# Fitting a two-helix minibinder to a charged, helical site

How do you hold on to a surface crowded with arginines? Each offers a positive tip for a carboxylate to pair with and a long stem for a nonpolar side chain to lean on, but water competes for every polar contact. That is the problem posed by this mostly helical site on a DUF1311 domain-containing protein from Betaproteobacteria.

The target sequence, possibly one domain of the protein: MQACHDKADTQYDMNRCAGQDYELAERALNQVYRAVLARHAEDALLVQKLRAAQAAWLRWRAAELAALYPEHDKRFAYGSVYPMCQAAVQAGLMRERTAQLRRWLDGVKEGDVCSGSLPLKP

The starting minibinder: NIINEIIESLYSELSVIRIMIDNLVDSLDGNSEEDEIKDKAIDKLIEDYLKIWDILLEVEKYA

A model of the two together, with the target as the first chain:
């Protein structure tokens, strides 16, 4: 939350605040993913493919982070900012995925002919 | 109540499994024999991560 960052004066404090934000982003993603599966539960084929897409995304996310920070000794290679920076990158990736998944709840406008099986806005 | 405590525990487990996935993926280094073993472990952890969602969907019906 914003209050943590308002009080952060040291790199240690900033690393903690970034970690908290990333945990919030992960929880939000998990909640949207659950809501999508529940909302579309009677479409077994869609659910199977959404689960496969989520599995692929989880692996891709881990590989993307590894490519951004390939050196094994993270503190030596990237310094004391590394915990803050990697948490911020992860939070961003999770928020992007959350937005992608939220389309299956909110729907898209009728004029987007490339939306496939995404639901339409009421 | 006990249902909410179970839900929080399952979310915590998701975070632990995700960290394990991240560490294993980061450790892949092009050694095909070691990487093959790690790759299987990664796939198993991803499967477990997604199975926890099946549990959460059931448990939250009773919250």
């Amino acid at each position: 939350m914003q209050a943590c960052h308002d009080k952060a004066d040291t790199q240690y404090d900033m690393n903690r605040c970034a970690g908290q934000d990333y945990e919030l982003a992960e929880r939000a993603l998990n909640q949207v993913y659950r809501a999508v599966l529940a909302r579309h539960a009677e479409d077994a084929l869609l659910v199977q493919k959404l689960r496969a897409a989520q599995a692929a995304w989880l692996r891709w996310r881990a590989a993307e982070l590894a490519a951004l920070y390939p050196e094994h000794d993270k503190r030596f290679a990237y310094g004391s900012v590394y915990p803050m920076c990697q948490a911020a990158v992860q939070a961003g990736l999770m928020r992007e995925r959350t937005a992608q998944l939220r389309r299956w709840l909110d729907g898209v406008k009728e004029g987007d002919v490339c939306s496939g099986s995404l639901p339409l806005k009421p | 109540n006990i249902i909410n405590e179970i839900i929080e525990s399952l979310y915590s487990e998701l975070s632990v499994i995700r960290i394990m996935i991240d560490n294993l993926v980061d450790s892949l280094d092009g050694n095909s024999e070691e990487d093959e073993i790690k790759d299987k472990a990664i796939d198993k952890l991803i499967e477990d991560y997604l199975k926890i969602w099946d549990i959460l969907l059931e448990v939250e019906k009773y919250a």

Nothing here is measured; all structures and binding effects are computational predictions.

## 1. Ile42Phe/Leu57Glu

Grafting Ile42Phe/Leu57Glu onto the starting binder loosens its predicted grip. On our second helix, Phe42 reaches the target's Ala62 as well as Arg59, and Glu57 adds a salt bridge to the leucine's packing against target Arg34. But on our first helix, Asp22 loses target Arg61 and Val25 loses target Ala63, perhaps outweighing those gains.

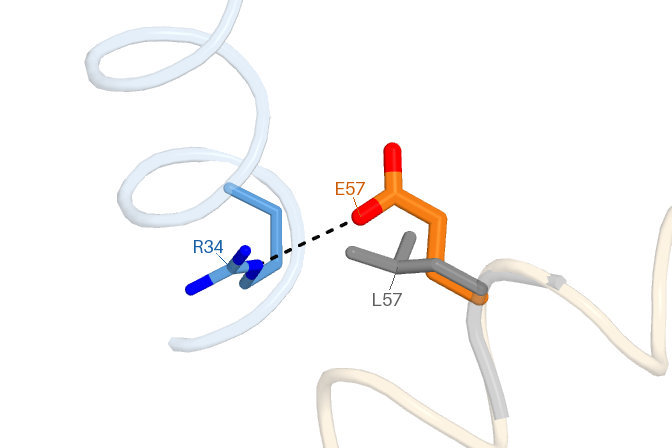
Leu57Glu beside target Arg34, with the old binder laid onto the new pose; the old side chain is gray, the new one orange and the target's residues blue. These views use one predicted model apiece and draw its polar contacts as dashes; the text counts only contacts that most of the models share.

## 2. Asp43Arg/Tyr49Phe

When Asp43Arg/Tyr49Phe is introduced into the starting binder, predicted binding declines sharply. Our Asp43 normally pairs with target Arg59, and our Tyr49 rests on target Leu58. The variant has no reliable placement, so its contacts are unknown. Putting arginine opposite arginine is a plausible culprit, though the lost tyrosine hydroxyl may matter too.

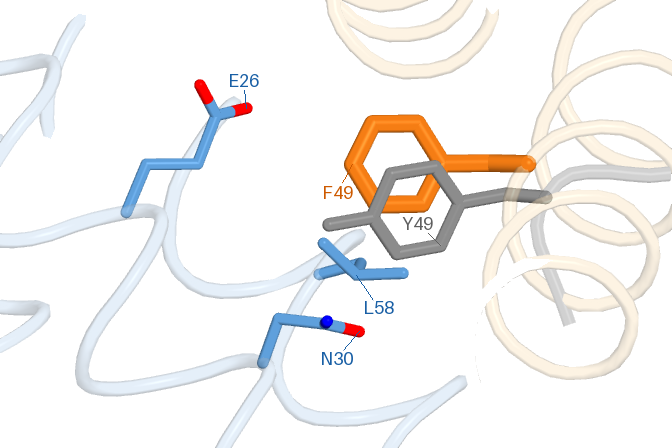
Tyr49Phe near target Glu26, Asn30 and Leu58.

## 3. Tyr11Asp/Asp22Lys

The binder bearing Tyr11Asp/Asp22Lys is predicted to engage the target far less tightly than the starting binder. These first-helix edits remove a ring lying against target Arg27 and reverse the charge that pairs with target Arg61. Repulsion is a reasonable guess, but the modelled complex is too uncertain to confirm it.

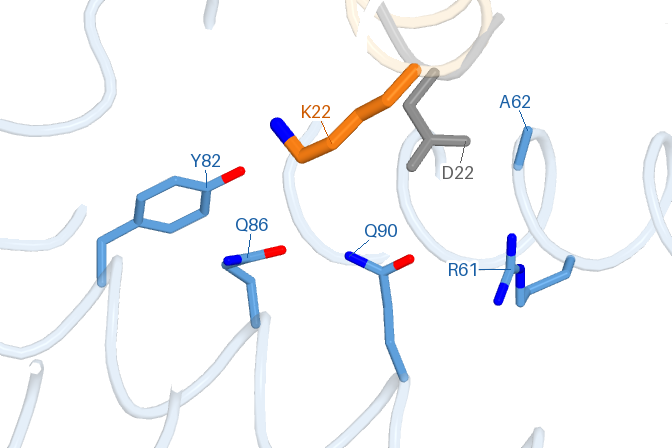
Asp22Lys near target Arg61, Ala62, Gln86 and Gln90.

## 4. Glu8Asp/Asp54Arg

If you make Glu8Asp/Asp54Arg in the starting binder, predicted binding stays about put. The binder docks differently, without the salt bridges these positions made to target Arg27 and Arg51. Asp8 sits near the like-charged target Asp73, and Arg54 just grazes target Gln20. The contacts don't explain the tie, and we keep the original.

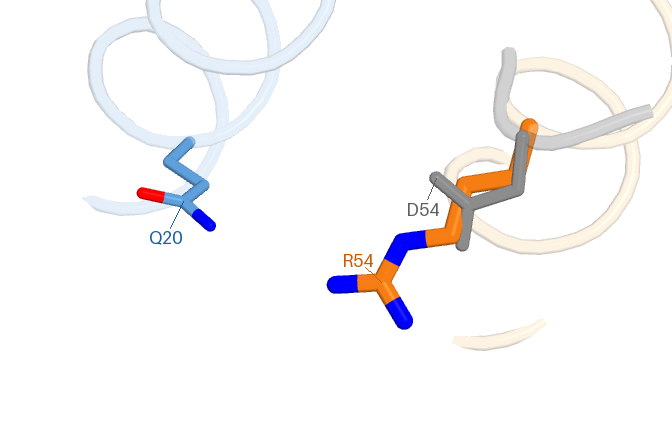
Asp54Arg beside target Gln20, with the old binder laid onto the new pose.

## 5. Leu14His/Ile46Phe

Grafting Leu14His/Ile46Phe onto the starting binder greatly loosens its predicted grip. Our Leu14 only brushes target Glu26, but our Ile46, midway along the second helix, nestles against target Ala55, Leu58 and Arg59. A rigid ring may not fit there, although with no dependable model of the complex we can't clear the histidine.

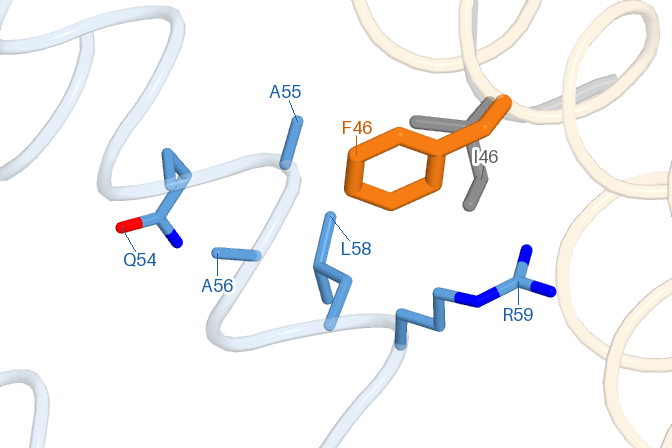
Ile46Phe among target Gln54, Ala55, Leu58 and Arg59.

## 6. Ile46Tyr/Asp54Tyr

When Ile46Tyr/Asp54Tyr is introduced into the starting binder, predicted binding declines steeply. Again no trustworthy arrangement emerges. We give up Asp54's salt bridge to target Arg51, and put another ring where isoleucine fitted. The recurrence suggests that position 46 has little room, though neither ring is tested alone.

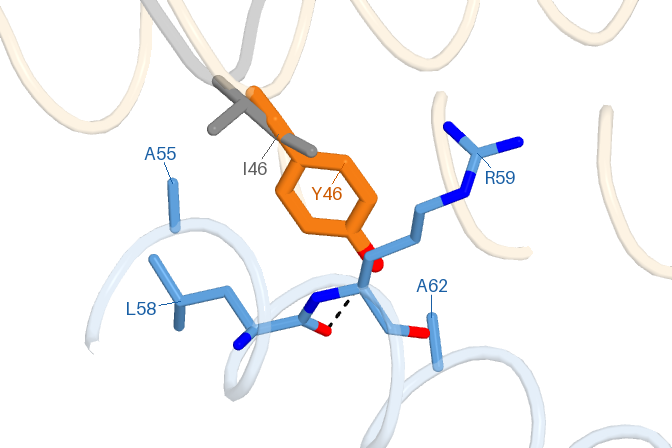
Ile46Tyr among target Ala55, Leu58, Arg59 and Ala62.

## 7. Ile42Glu/Lys51Asn

The binder bearing Ile42Glu/Lys51Asn is predicted to engage the target more tightly than the starting binder. Glu42 keeps the packing against target Arg59 and adds a salt bridge. Our position 51 has no persistent contact before or after, but removing its positive charge might suit this arginine-rich face. Elsewhere, our Asp26 gains a hydrogen bond to target His72, while our Asp22 loses target Arg61. We can't divide the credit, and both edits go forward.

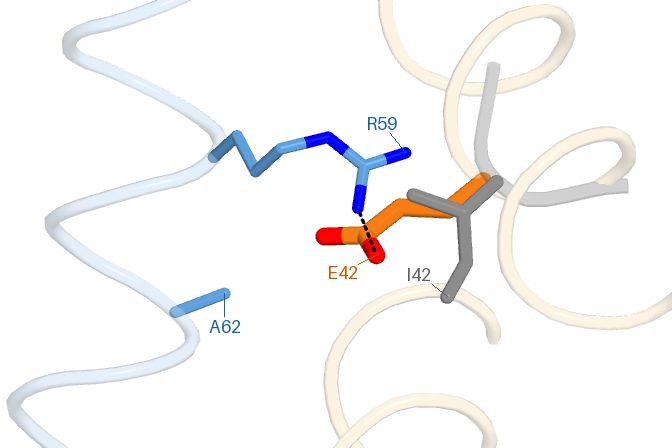
Ile42Glu beside target Arg59 and Ala62.

## 8. Val25Ile/Asp43Ala

If you make Val25Ile/Asp43Ala in design 7, the best design so far, predicted binding goes down. Ile25 extends the valine's contact with target Ala62 to Arg59 and Ala63. Ala43, however, cannot pair with Arg59, and our Tyr49 loses touch with target Glu26 and Asn30. The extra packing apparently fails to cover those losses.

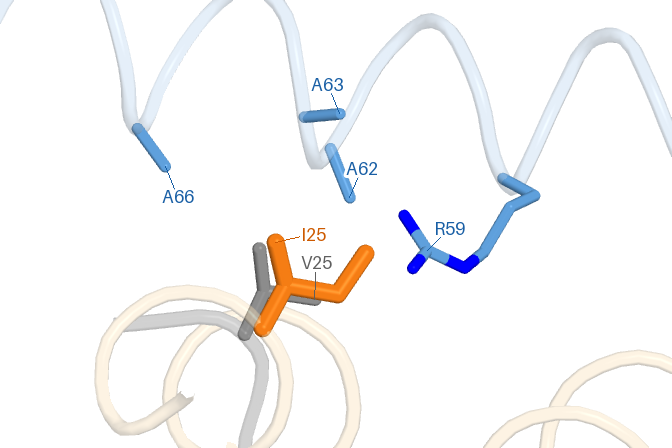
Val25Ile near target Arg59, Ala62, Ala63 and Ala66.

## 9. Tyr11Ala/Glu42Arg

Grafting Tyr11Ala/Glu42Arg onto design 7 improves its predicted grip. Ala11 gives up the tyrosine's hydrogen bond to target Arg27. Arg42 still lies against target Arg59, but like charges replace the salt bridge. Our Val25 and Leu50 gain packing on target Ala63 and Gln54, respectively, yet the contacts don't really explain the improvement. Both edits are kept.

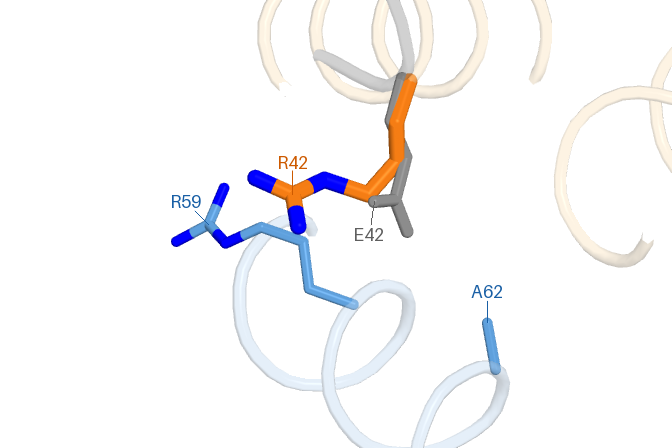
Glu42Arg beside target Arg59 and Ala62.

## 10. Val25Tyr/Arg42Asp

When Val25Tyr/Arg42Asp is introduced into design 9, the best design so far, predicted binding declines. Tyr25 spreads beyond target Ala62 and Ala63 to Arg59 and Ala66. Asp42 forms a salt bridge with Arg59 but no longer packs against it. Perhaps that packing matters more than charge, or perhaps the tyrosine is too bulky.

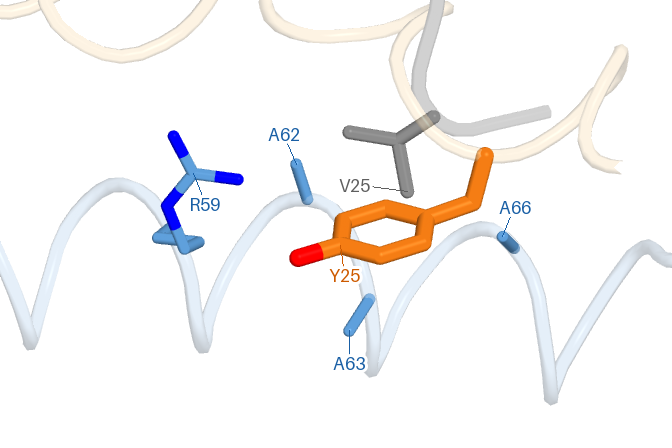
Val25Tyr near target Arg59, Ala62, Ala63 and Ala66.

## 11. Arg42Ile/Trp53Asn

The binder bearing Arg42Ile/Trp53Asn is predicted to engage the target more tightly than design 9. Ile42 packs against target Arg59 without the repulsion. Where the tryptophan lay across target Glu26, Arg27 and Asn30, the small Asn53 hydrogen-bonds to Asn30 and Arg34 and touches Tyr33. The binder shifts, and our Glu8 and Ser15 pick up target Arg27 and Glu26, respectively, while our Asp54 lets go of Arg34. Less bulk may let the helices seat better. We carry both edits forward.

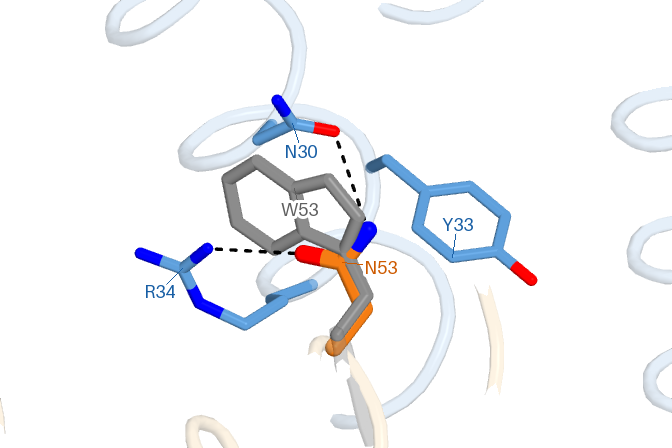
Trp53Asn among target Asn30, Tyr33 and Arg34, with the old binder laid onto the new pose.

## 12. Asn53Asp/Leu56Ala

If you make Asn53Asp/Leu56Ala in design 11, the best design so far, predicted binding goes down a long way. Asp53 gains a salt bridge with target Arg34 but loses the hydrogen bond to target Asn30. Ala56 still touches Arg34, with less surface to offer, and our Ser15 loses its bond to target Glu26. An amide both donates and accepts hydrogen bonds, which may suit this spot better than a charge does.

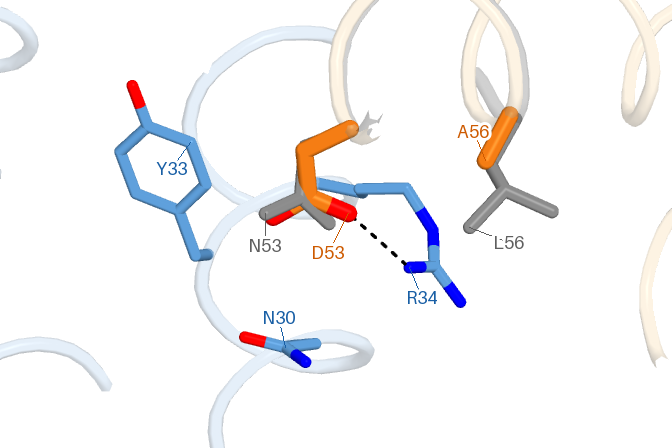
Asn53Asp and Leu56Ala near target Asn30, Tyr33 and Arg34.

## 13. Arg18Ala/Leu57Lys

Grafting Arg18Ala/Leu57Lys onto design 11 severely loosens its predicted grip. Our Arg18, central on the first helix, pairs with target Glu23 and Glu26, hydrogen-bonds to Tyr22 and packs against Arg61. Alanine can replace little of that, and Lys57 brings positive charge toward target Arg34. Either could explain why the variant finds no convincing way to dock.

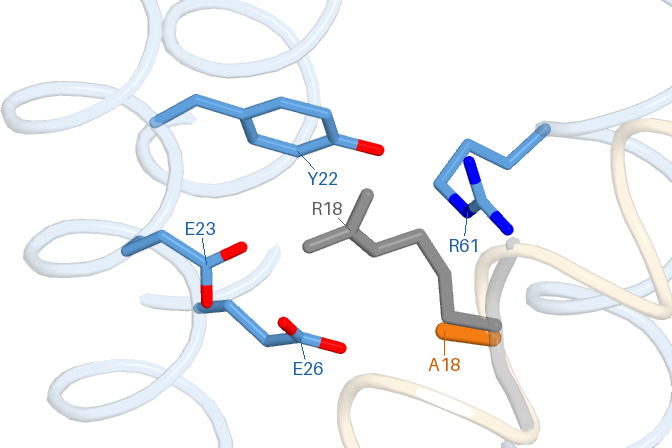
Arg18Ala near target Tyr22, Glu23, Glu26 and Arg61, with the variant laid onto the earlier design's pose.

## 14. Val25Tyr/Tyr49Arg

When Val25Tyr/Tyr49Arg is introduced into design 11, predicted binding declines dramatically. The binder sits differently. Position 25 leaves target Ala62 and Ala63 for Glu26, Asn30 and Leu58, the very residues our Tyr49 had held, while Arg49 pairs with target Glu23. These new contacts seem a poor substitute for the old register.

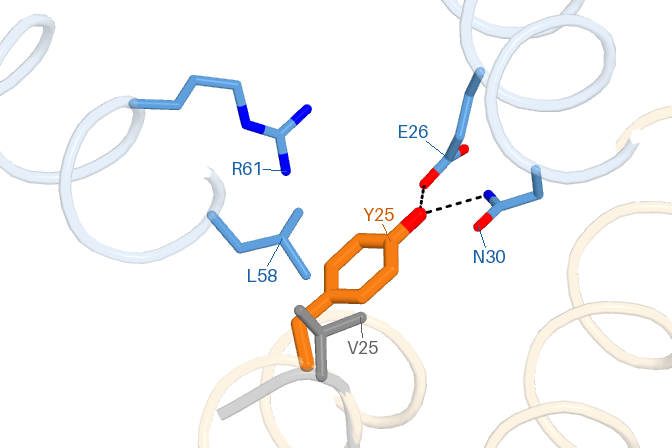
Val25Tyr near target Glu26, Asn30, Leu58 and Arg61, with the old binder laid onto the new pose.

## 15. Asp22Asn/Asp54Leu

The binder bearing Asp22Asn/Asp54Leu is predicted to engage the target about as tightly as design 11. Asn22 trades the salt bridge with target Arg61 for a hydrogen bond to Gln90. Leu54 gives up the bridge with target Arg51 and only skims it and Leu37. Both ion pairs appear dispensable, but nothing is gained, so we stay with design 11.

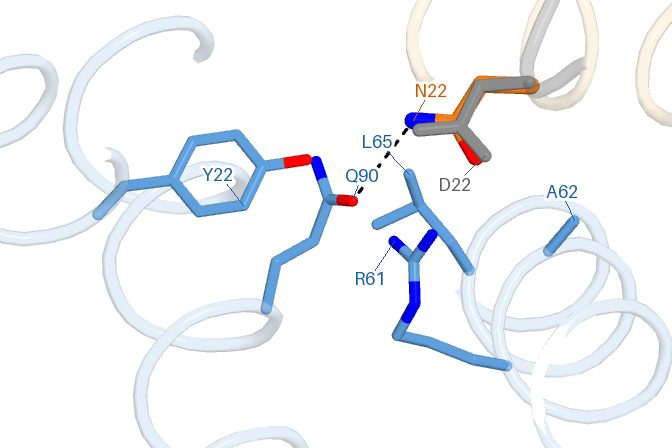
Asp22Asn near target Tyr22, Arg61, Leu65 and Gln90.

## 16. Arg18Tyr/Leu57Asp

If you make Arg18Tyr/Leu57Asp in design 11, predicted binding goes far down. Tyr18 packs against target Tyr22, Leu58, Arg61 and Met94 and hydrogen-bonds to Arg61 and Gln90, but it cannot form salt bridges with Glu23 and Glu26. Asp57 largely loses the leucine's contact with target Arg34. The ring's many contacts apparently can't offset these losses.

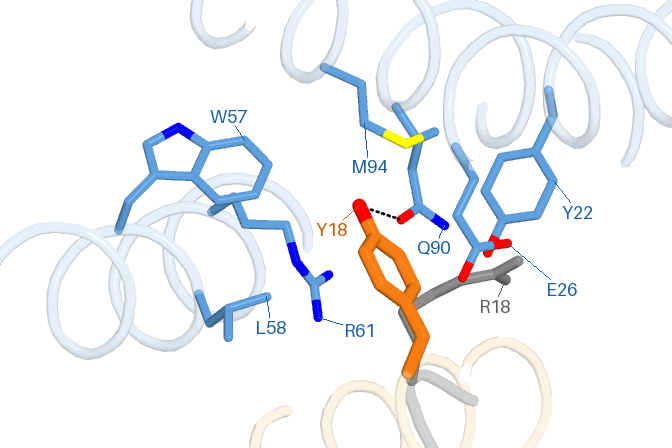
Arg18Tyr among target Tyr22, Glu26, Leu58, Arg61, Gln90 and Met94.

## What this target wants

The best overall is design 11, predicted to bind far better than the start, with a confidently modelled interface. Position 42 has returned to isoleucine, leaving Tyr11Ala, Lys51Asn and Trp53Asn as the net edits.

Its sequence: NIINEIIESLASELSVIRIMIDNLVDSLDGNSEEDEIKDKAIDKLIEDYLNINDILLEVEKYA

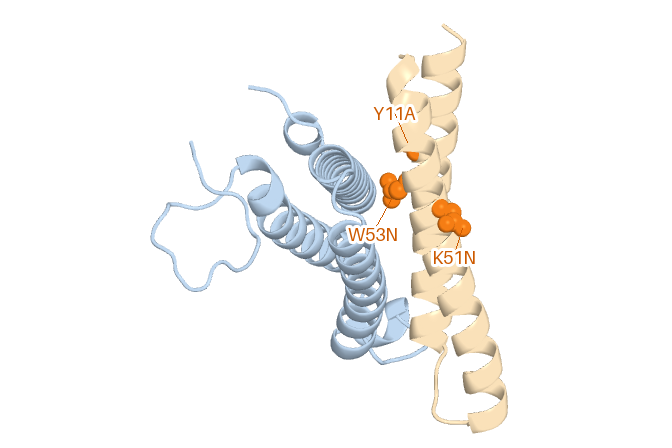
The whole final complex, with the target pale blue, the binder pale orange and the side chains that differ from the start as orange spheres.

Since edits come in pairs, the lessons for single positions are inferences. The predictions favor an aliphatic center, with binder Val25, Ile46 and Leu50 covering the target helix from Gln54 to Ala63. Around it, they favor binder Arg18 facing target Glu23 and Glu26, Asp43 facing Arg59, and Leu56 and Leu57 against Arg34. Binder Tyr49 and the small, neutral Asn53 supply hydrogen bonds around target Asn30.

Binder position 42 accepts either charge, and packs against target Arg59 in every improved design. Position 11 can be small, and the salt bridges from 22 and 54 look optional. The predictions argue against rings at binder position 46, extra bulk at 25, positive charge at 22 or 43, any charge at 57, and replacing Arg18. Above all, they favor preserving the fit of both helices over adding a salt bridge wherever an arginine is in reach.